Side-chain replacements in a minibinder against a bacterial four-helix bundle

The target is a four-helix bundle protein, or possibly one domain of it, from the bacterial candidate phyla.

Target sequence: MKIIKQNQATGYRRLAIYQKADQLAHGVYKIAKKLPREEMFGLSSQLKRAVLSVPTNIVEGYARHSDQAFKNFLAISYSSLVEVEYLLYFTYQENLVSQDDFKGIQPQIEELEKMLWQFISKIKKDIAQR

Starting binder sequence: SVEDFAEEFLEMVEKAERQNPESLERVLKRINAAMDSLLEEARRLRKSGDSEESRAKRRAIFEYFLALLEIRAEARKRLYEMEDR

Modelled complex:
Amino acid sequence: MKIIKQNQATGYRRLAIYQKADQLAHGVYKIAKKLPREEMFGLSSQLKRAVLSVPTNIVEGYARHSDQAFKNFLAISYSSLVEVEYLLYFTYQENLVSQDDFKGIQPQIEELEKMLWQFISKIKKDIAQR
Amino acid sequence: SVEDFAEEFLEMVEKAERQNPESLERVLKRINAAMDSLLEEARRLRKSGDSEESRAKRRAIFEYFLALLEIRAEARKRLYEMEDR
């Protein structure tokens, strides 16, 4: 059975890390839209860019058809997730986001962080077994 | 100093890693509690007003917070790797 054919079309949509990243991106986008208008080209823009980078790097890495390339793109996705977390903490410290929105999104970030590391670990093992 | 503060927590992470995953989870809970406390203090200062003194204090608090954020990220990576073995 060829893994490529099963996963190549839109197979990244079946990945749990993609599904959680996409869900997180939508949630954070809603938060970014609530930021004051003076932040349209500042914090709101930075937060939207960072969070969209999380799922897009998963998709791009998947499309490379190389375990090493995929692992490298997942590391970039992880770095973007760290940026999202930083920006959310900063906006929360400055009272720019509600407590409900801020606390509501934190579990999704932590879960995705763990899932990304677990997925990277699996790829490392697959590479080492070759 | 921020460096002394960070070193104390990093030492706790390293000691816990040498023991077992459960010890590292307990240190992570302590880090999260410290981060929450710092964040809550900064928010109280912001709600009380946005004076230059308040901003300076919030910046100082945030430096301690960022140090913990970095240590937590490292501790989580170590925990995930321990659980993967």

The site is mostly helical, with target aromatics Y78, Y86, Y89, F90, Y92 and W117 lying among polar and charged side chains. An 85-residue minibinder meets it with helices 2 and 3. All structures and binding outcomes here are computed, not measured. Each mutant is built on and compared with the baseline, the best design so far. Residues are the binder's unless assigned to the target.

F62L shrinks a helix 3 residue that packs against target Y86, Y89, F90 and Q93. Following this replacement, the binder is predicted to bind far less tightly. No reliable complex emerges, probably because leucine cannot fill this aromatic patch as a ring does.

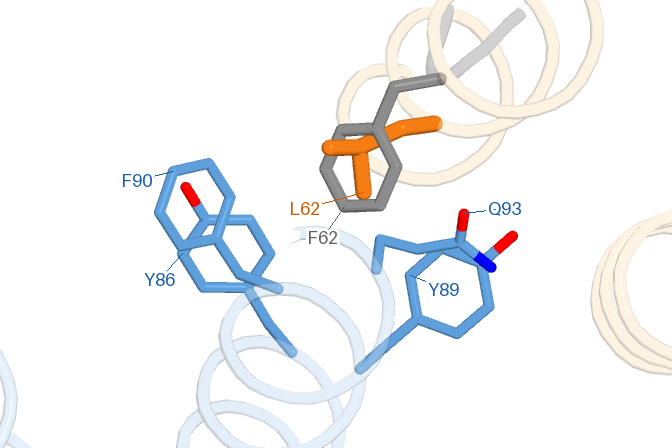
F62L beside target Y86, Y89, F90 and Q93, with the old side chain gray, the new one orange and target residues blue. In every panel, a dashed line is a polar contact in that particular model; only those that persist from model to model count as bonds in the text.

R43Y replaces a helix 2 arginine that lies against target Y92 and Q93 and hydrogen-bonds to the target's Y92 backbone and N95. The mutant is predicted to associate far less readily. Its placement is uncertain, but a rigid ring is unlikely to reproduce arginine's reach and hydrogen bonding.

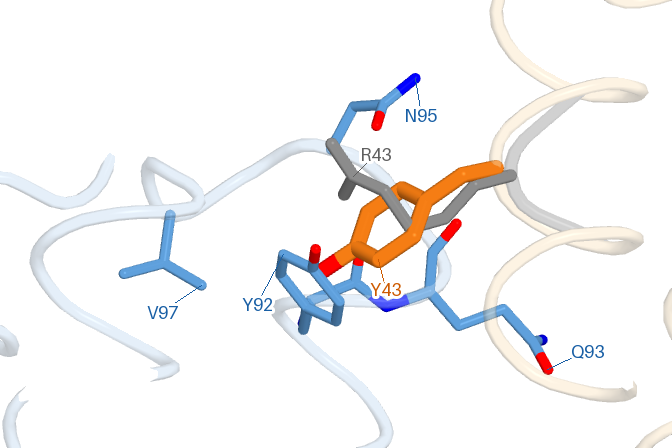
R43Y, overlaid on the earlier design's pose, near target Y92, Q93 and N95.

M35E puts a charge on helix 2 where methionine only grazes target Y89. Predicted affinity falls sharply. No dependable pose results, and so slight a contact does not explain the loss.

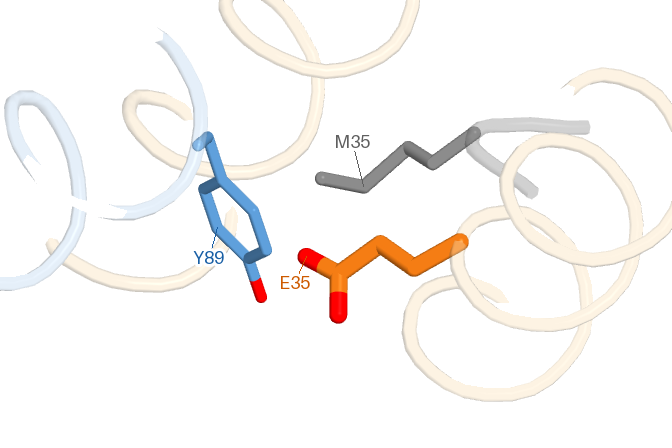
M35E near target Y89.

D84G removes a side chain at the end of helix 3 that forms a salt bridge with target K125. The binder is now expected to bind more tightly, and this mutant becomes the baseline. Glycine makes no lasting contact, but E81 gains a hydrogen bond to target W117. A more flexible helix end may let that neighbor settle against the target.

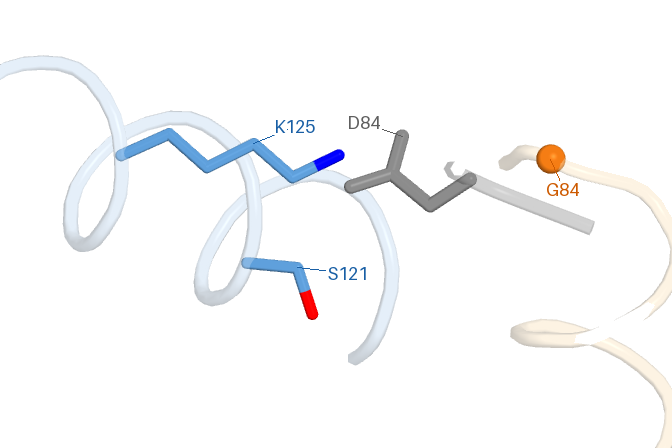
D84G near target S121 and K125.

F65P replaces a helix 3 ring that rests on target Y89. The modelled mutant associates less readily. Proline loses that contact and probably distorts the helix. New contacts, including M35 with target Y89 and D36 with target K103, do not compensate.

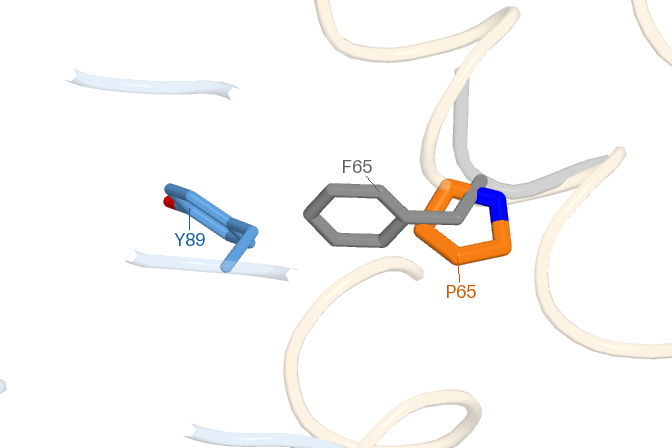
F65P beside target Y89.

L69K, K77S and Y80K come together on helix 3. L69 packs on target E85 and Y89, K77 on target Y78 and W117, and Y80 on target K114 and W117. The combination greatly lowers predicted affinity. It yields no credible pose, perhaps because it disturbs packing along much of the helix, but no single replacement can be blamed.

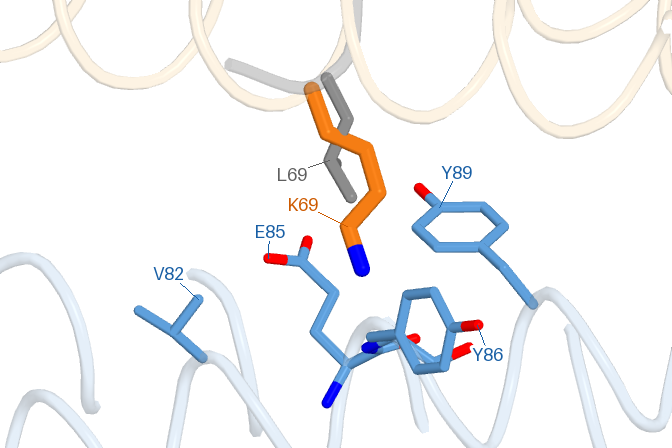
L69K, overlaid on the earlier design's pose, near target V82, E85, Y86 and Y89.

Y80W enlarges the ring lying against target K114 and W117. Following it, predicted binding is far tighter, and the mutant becomes the baseline. Tryptophan keeps these contacts and adds target E113, although L39 loses target Q93. The broader ring probably covers more of the target's tryptophan and the nonpolar stems of its charged neighbors.

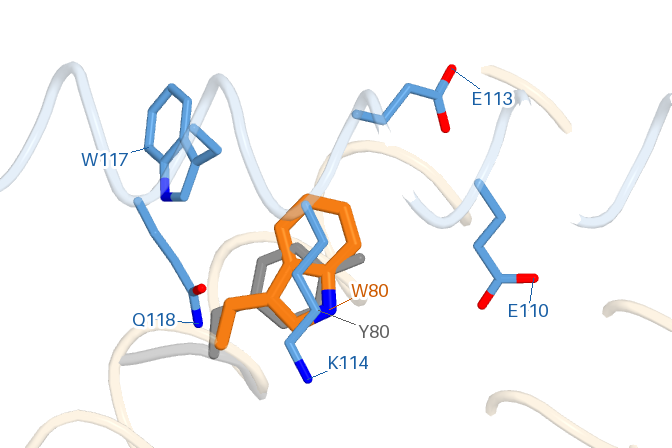
Y80W among target E113, K114 and W117.

K77R keeps the positive charge of a residue packed on target Y78 and W117. The mutant is predicted to associate about as readily as the baseline, which stands. Arginine hydrogen-bonds to target Y78 and still lies on target W117, so either long basic side chain seems to serve.

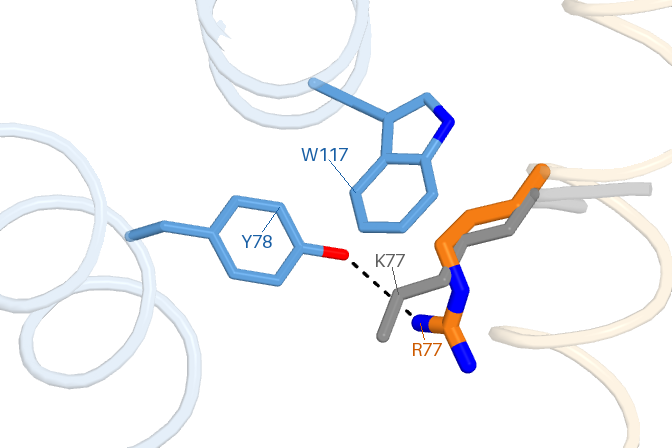
K77R beside target Y78 and W117.

R72I replaces a helix 3 arginine that forms a salt bridge with target E85 and a hydrogen bond with target Y89. This lowers predicted affinity. Isoleucine makes no stable contact, and R76 loses its salt bridge to target E113. A short nonpolar side chain seems ill suited to this acidic stretch.

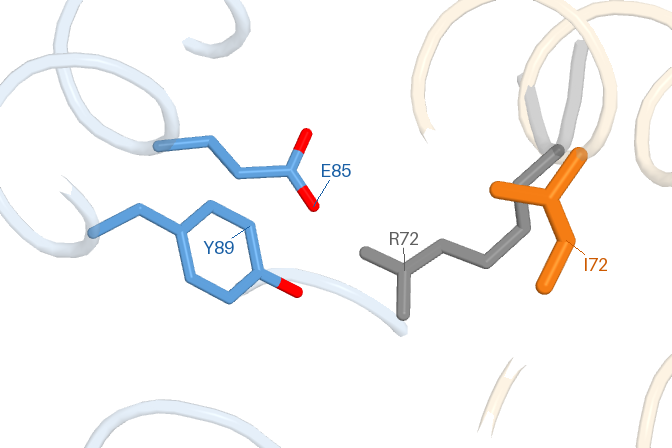
R72I near target E85 and Y89.

L69F enlarges a leucine that now packs only on target Y89. The binder is expected to bind about as tightly, so leucine stays. Phenylalanine also reaches target V82, E85 and Y86, and L39 and W80 gain contacts, but F62 loses target Y89. Neighboring rings may compete for the same surface.

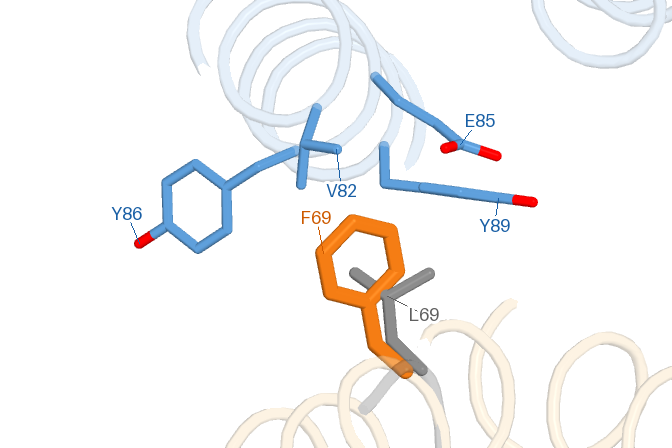
L69F among target V82, E85, Y86 and Y89.

M35L swaps the methionine that brushes target Y89 for another nonpolar residue. The computed mutant associates less readily. Leucine holds no target contact, L39 gains target F102, and F62 loses target Y89. Since glutamate also fares poorly here, methionine's long, flexible, nonpolar chain may support nearby packing, though the contacts do not establish this.

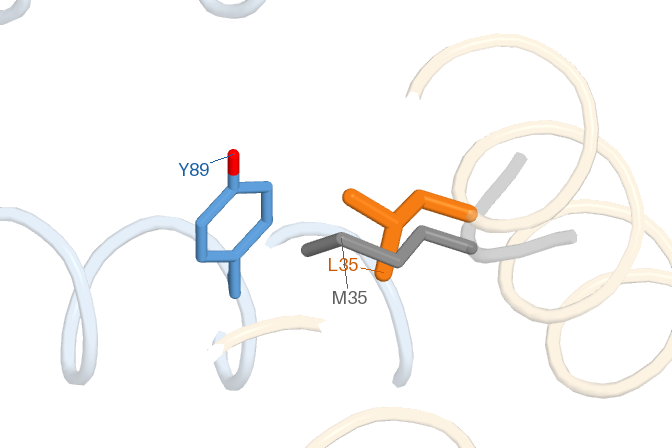
M35L near target Y89.

R72Q puts a neutral polar residue in place of the arginine bonded to target E85 and Y89. Predicted affinity drops. Glutamine only skims target E85. Together with R72I, this suggests that the position needs arginine's charge, its length or both.

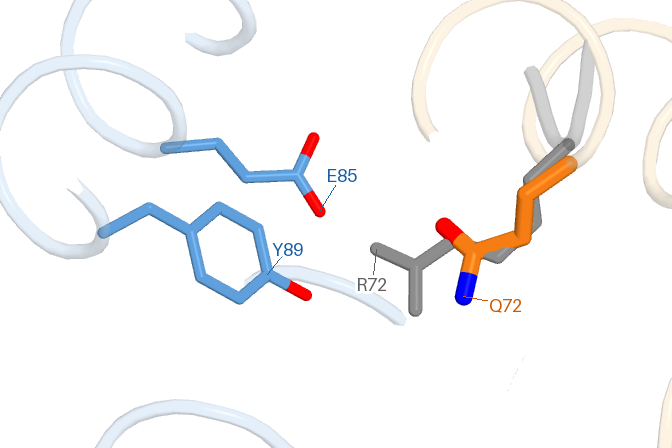
R72Q near target E85 and Y89.

R58L removes a helix 3 salt bridge to target E94. Following it, the binder is predicted to bind less tightly. Leucine has no persistent contact, and R43, K47 and F62 lose packing on target Q93, N95 and Y89, respectively. The charge pair may steady this end of the interface.

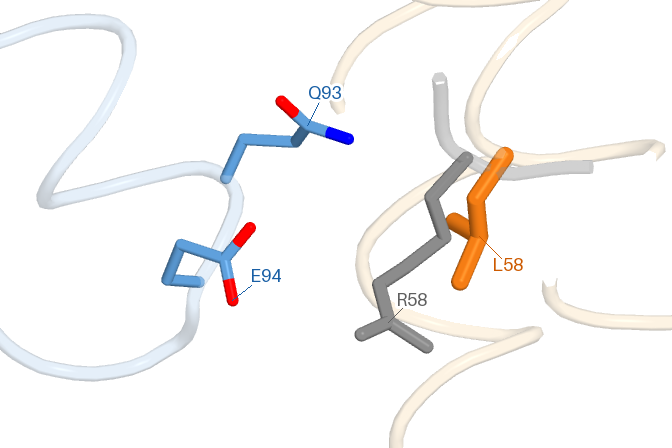
R58L near target Q93 and E94.

K47A, F62W and E81D are made together. K47, on helix 2, packs on target N95; F62 sits against target Y86, Y89, F90 and Q93; and E81 lightly touches target W117 and S121. The mutant is predicted to associate more readily and becomes the baseline. W62 keeps the packing and adds a hydrogen bond to target Y86, while D81 packs on and hydrogen-bonds to target W117. A47 only grazes target N95, and A42 loses its packing on target Q93. The new hydrogen bonds may help, but the replacements cannot be credited separately.

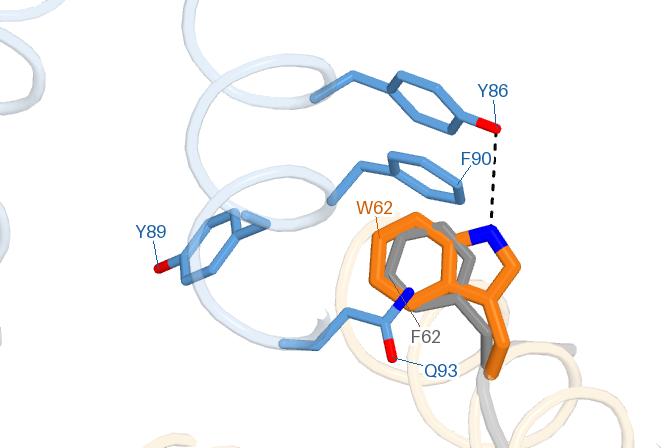
F62W among target Y86, Y89, F90 and Q93.

L69F returns, now with W62 present, again replacing a leucine on target Y89. It leaves predicted affinity about unchanged and is not kept. The ring again spreads over target V82, E85, Y86 and Y89, and M35 gains packing on target Y89. Leucine apparently supplies enough bulk already.

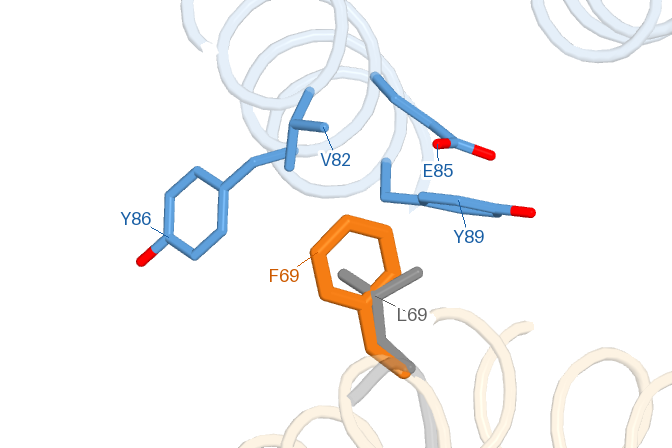
L69F in the W62 background, among target V82, E85, Y86 and Y89.

R43W, L69M and W80Q alter R43's network with target Y92, Q93 and N95, L69's contact with target Y89, and W80's packing on target E113, K114 and W117. Predicted binding is far weaker. No trustworthy complex forms. The earlier R43Y and Y80W mutants make positions 43 and 80 plausible causes, though neither is isolated here.

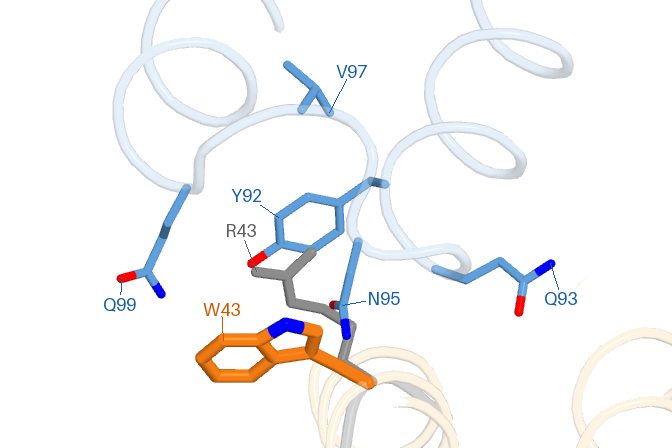
R43W, overlaid on the earlier design's pose, near target Y92, Q93 and N95.

S37A and A42I on helix 2 accompany L66E on helix 3. S37 has no regular target contact, A42 grazes target Q93, and L66 packs on target Y86. The mutant is predicted to associate about as readily, and the baseline stands. A37 remains out of contact, I42 packs on target Q93, and E66 adds a hydrogen bond to target Y86. R46 gains a hydrogen bond to the target E94 backbone, while R58 loses its salt bridge, so gains and losses may cancel.

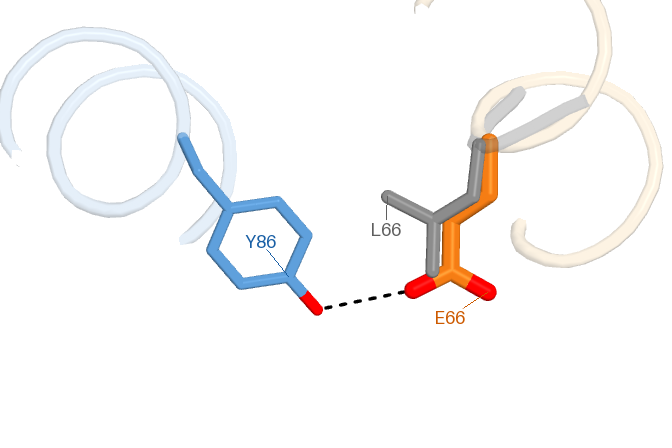
L66E beside target Y86.

L39T shortens a helix 2 residue packed on target Y89 and Y92. Predicted affinity is essentially unchanged, and leucine is retained. Threonine leaves target Y89, keeps target Y92, and packs on and hydrogen-bonds to target Q93. M35 and A42 gain packing on target Y89 and Q93, respectively, which may offset the lost bulk.

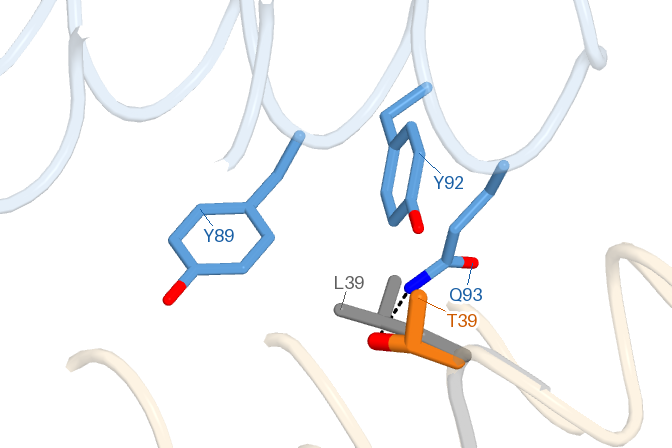
L39T near target Y89, Y92 and Q93.

The best design overall carries K47A, F62W, Y80W, E81D and D84G. Its modelled interface is confident, and it is predicted to bind far more tightly than the starting design.

Final binder sequence: SVEDFAEEFLEMVEKAERQNPESLERVLKRINAAMDSLLEEARRLRASGDSEESRAKRRAIWEYFLALLEIRAEARKRLWDMEGR

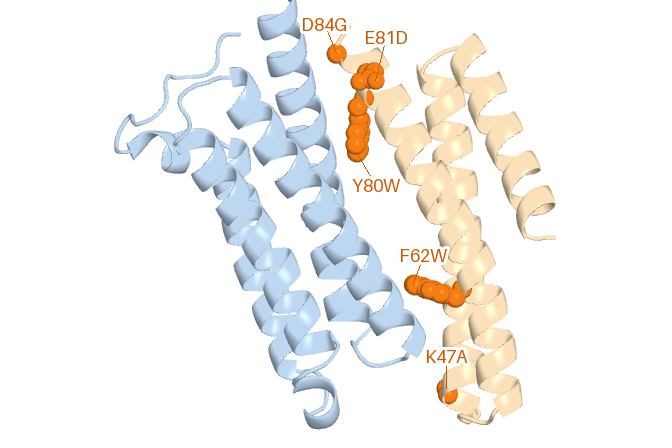
The final complex, with the target pale blue, the binder pale orange and side chains that differ from the start shown as orange spheres.

For this target, the predictions favor large aromatics at separate patches: phenylalanine or tryptophan at binder position 62 against target Y86, Y89, F90 and Q93, and tryptophan at 80 against target E113, K114 and W117. Between them, F65 and either leucine or phenylalanine at 69 cover target Y89. Arginines suit the polar surroundings, with R43 at target Y92 and N95, R58 at target E94, and R72 at target E85 and Y89. The salt bridges of R46, R76 and E83 persist but are untested. Position 77 accepts lysine or arginine, 39 accepts leucine or threonine, and 84 does better as glycine than as aspartate.

The predictions argue against shrinking position 62, putting aromatics at 43 or proline at 65, neutralizing R58 or R72, and replacing the seemingly peripheral M35 with glutamate or leucine. Extra contacts alone do not ensure tighter predicted binding.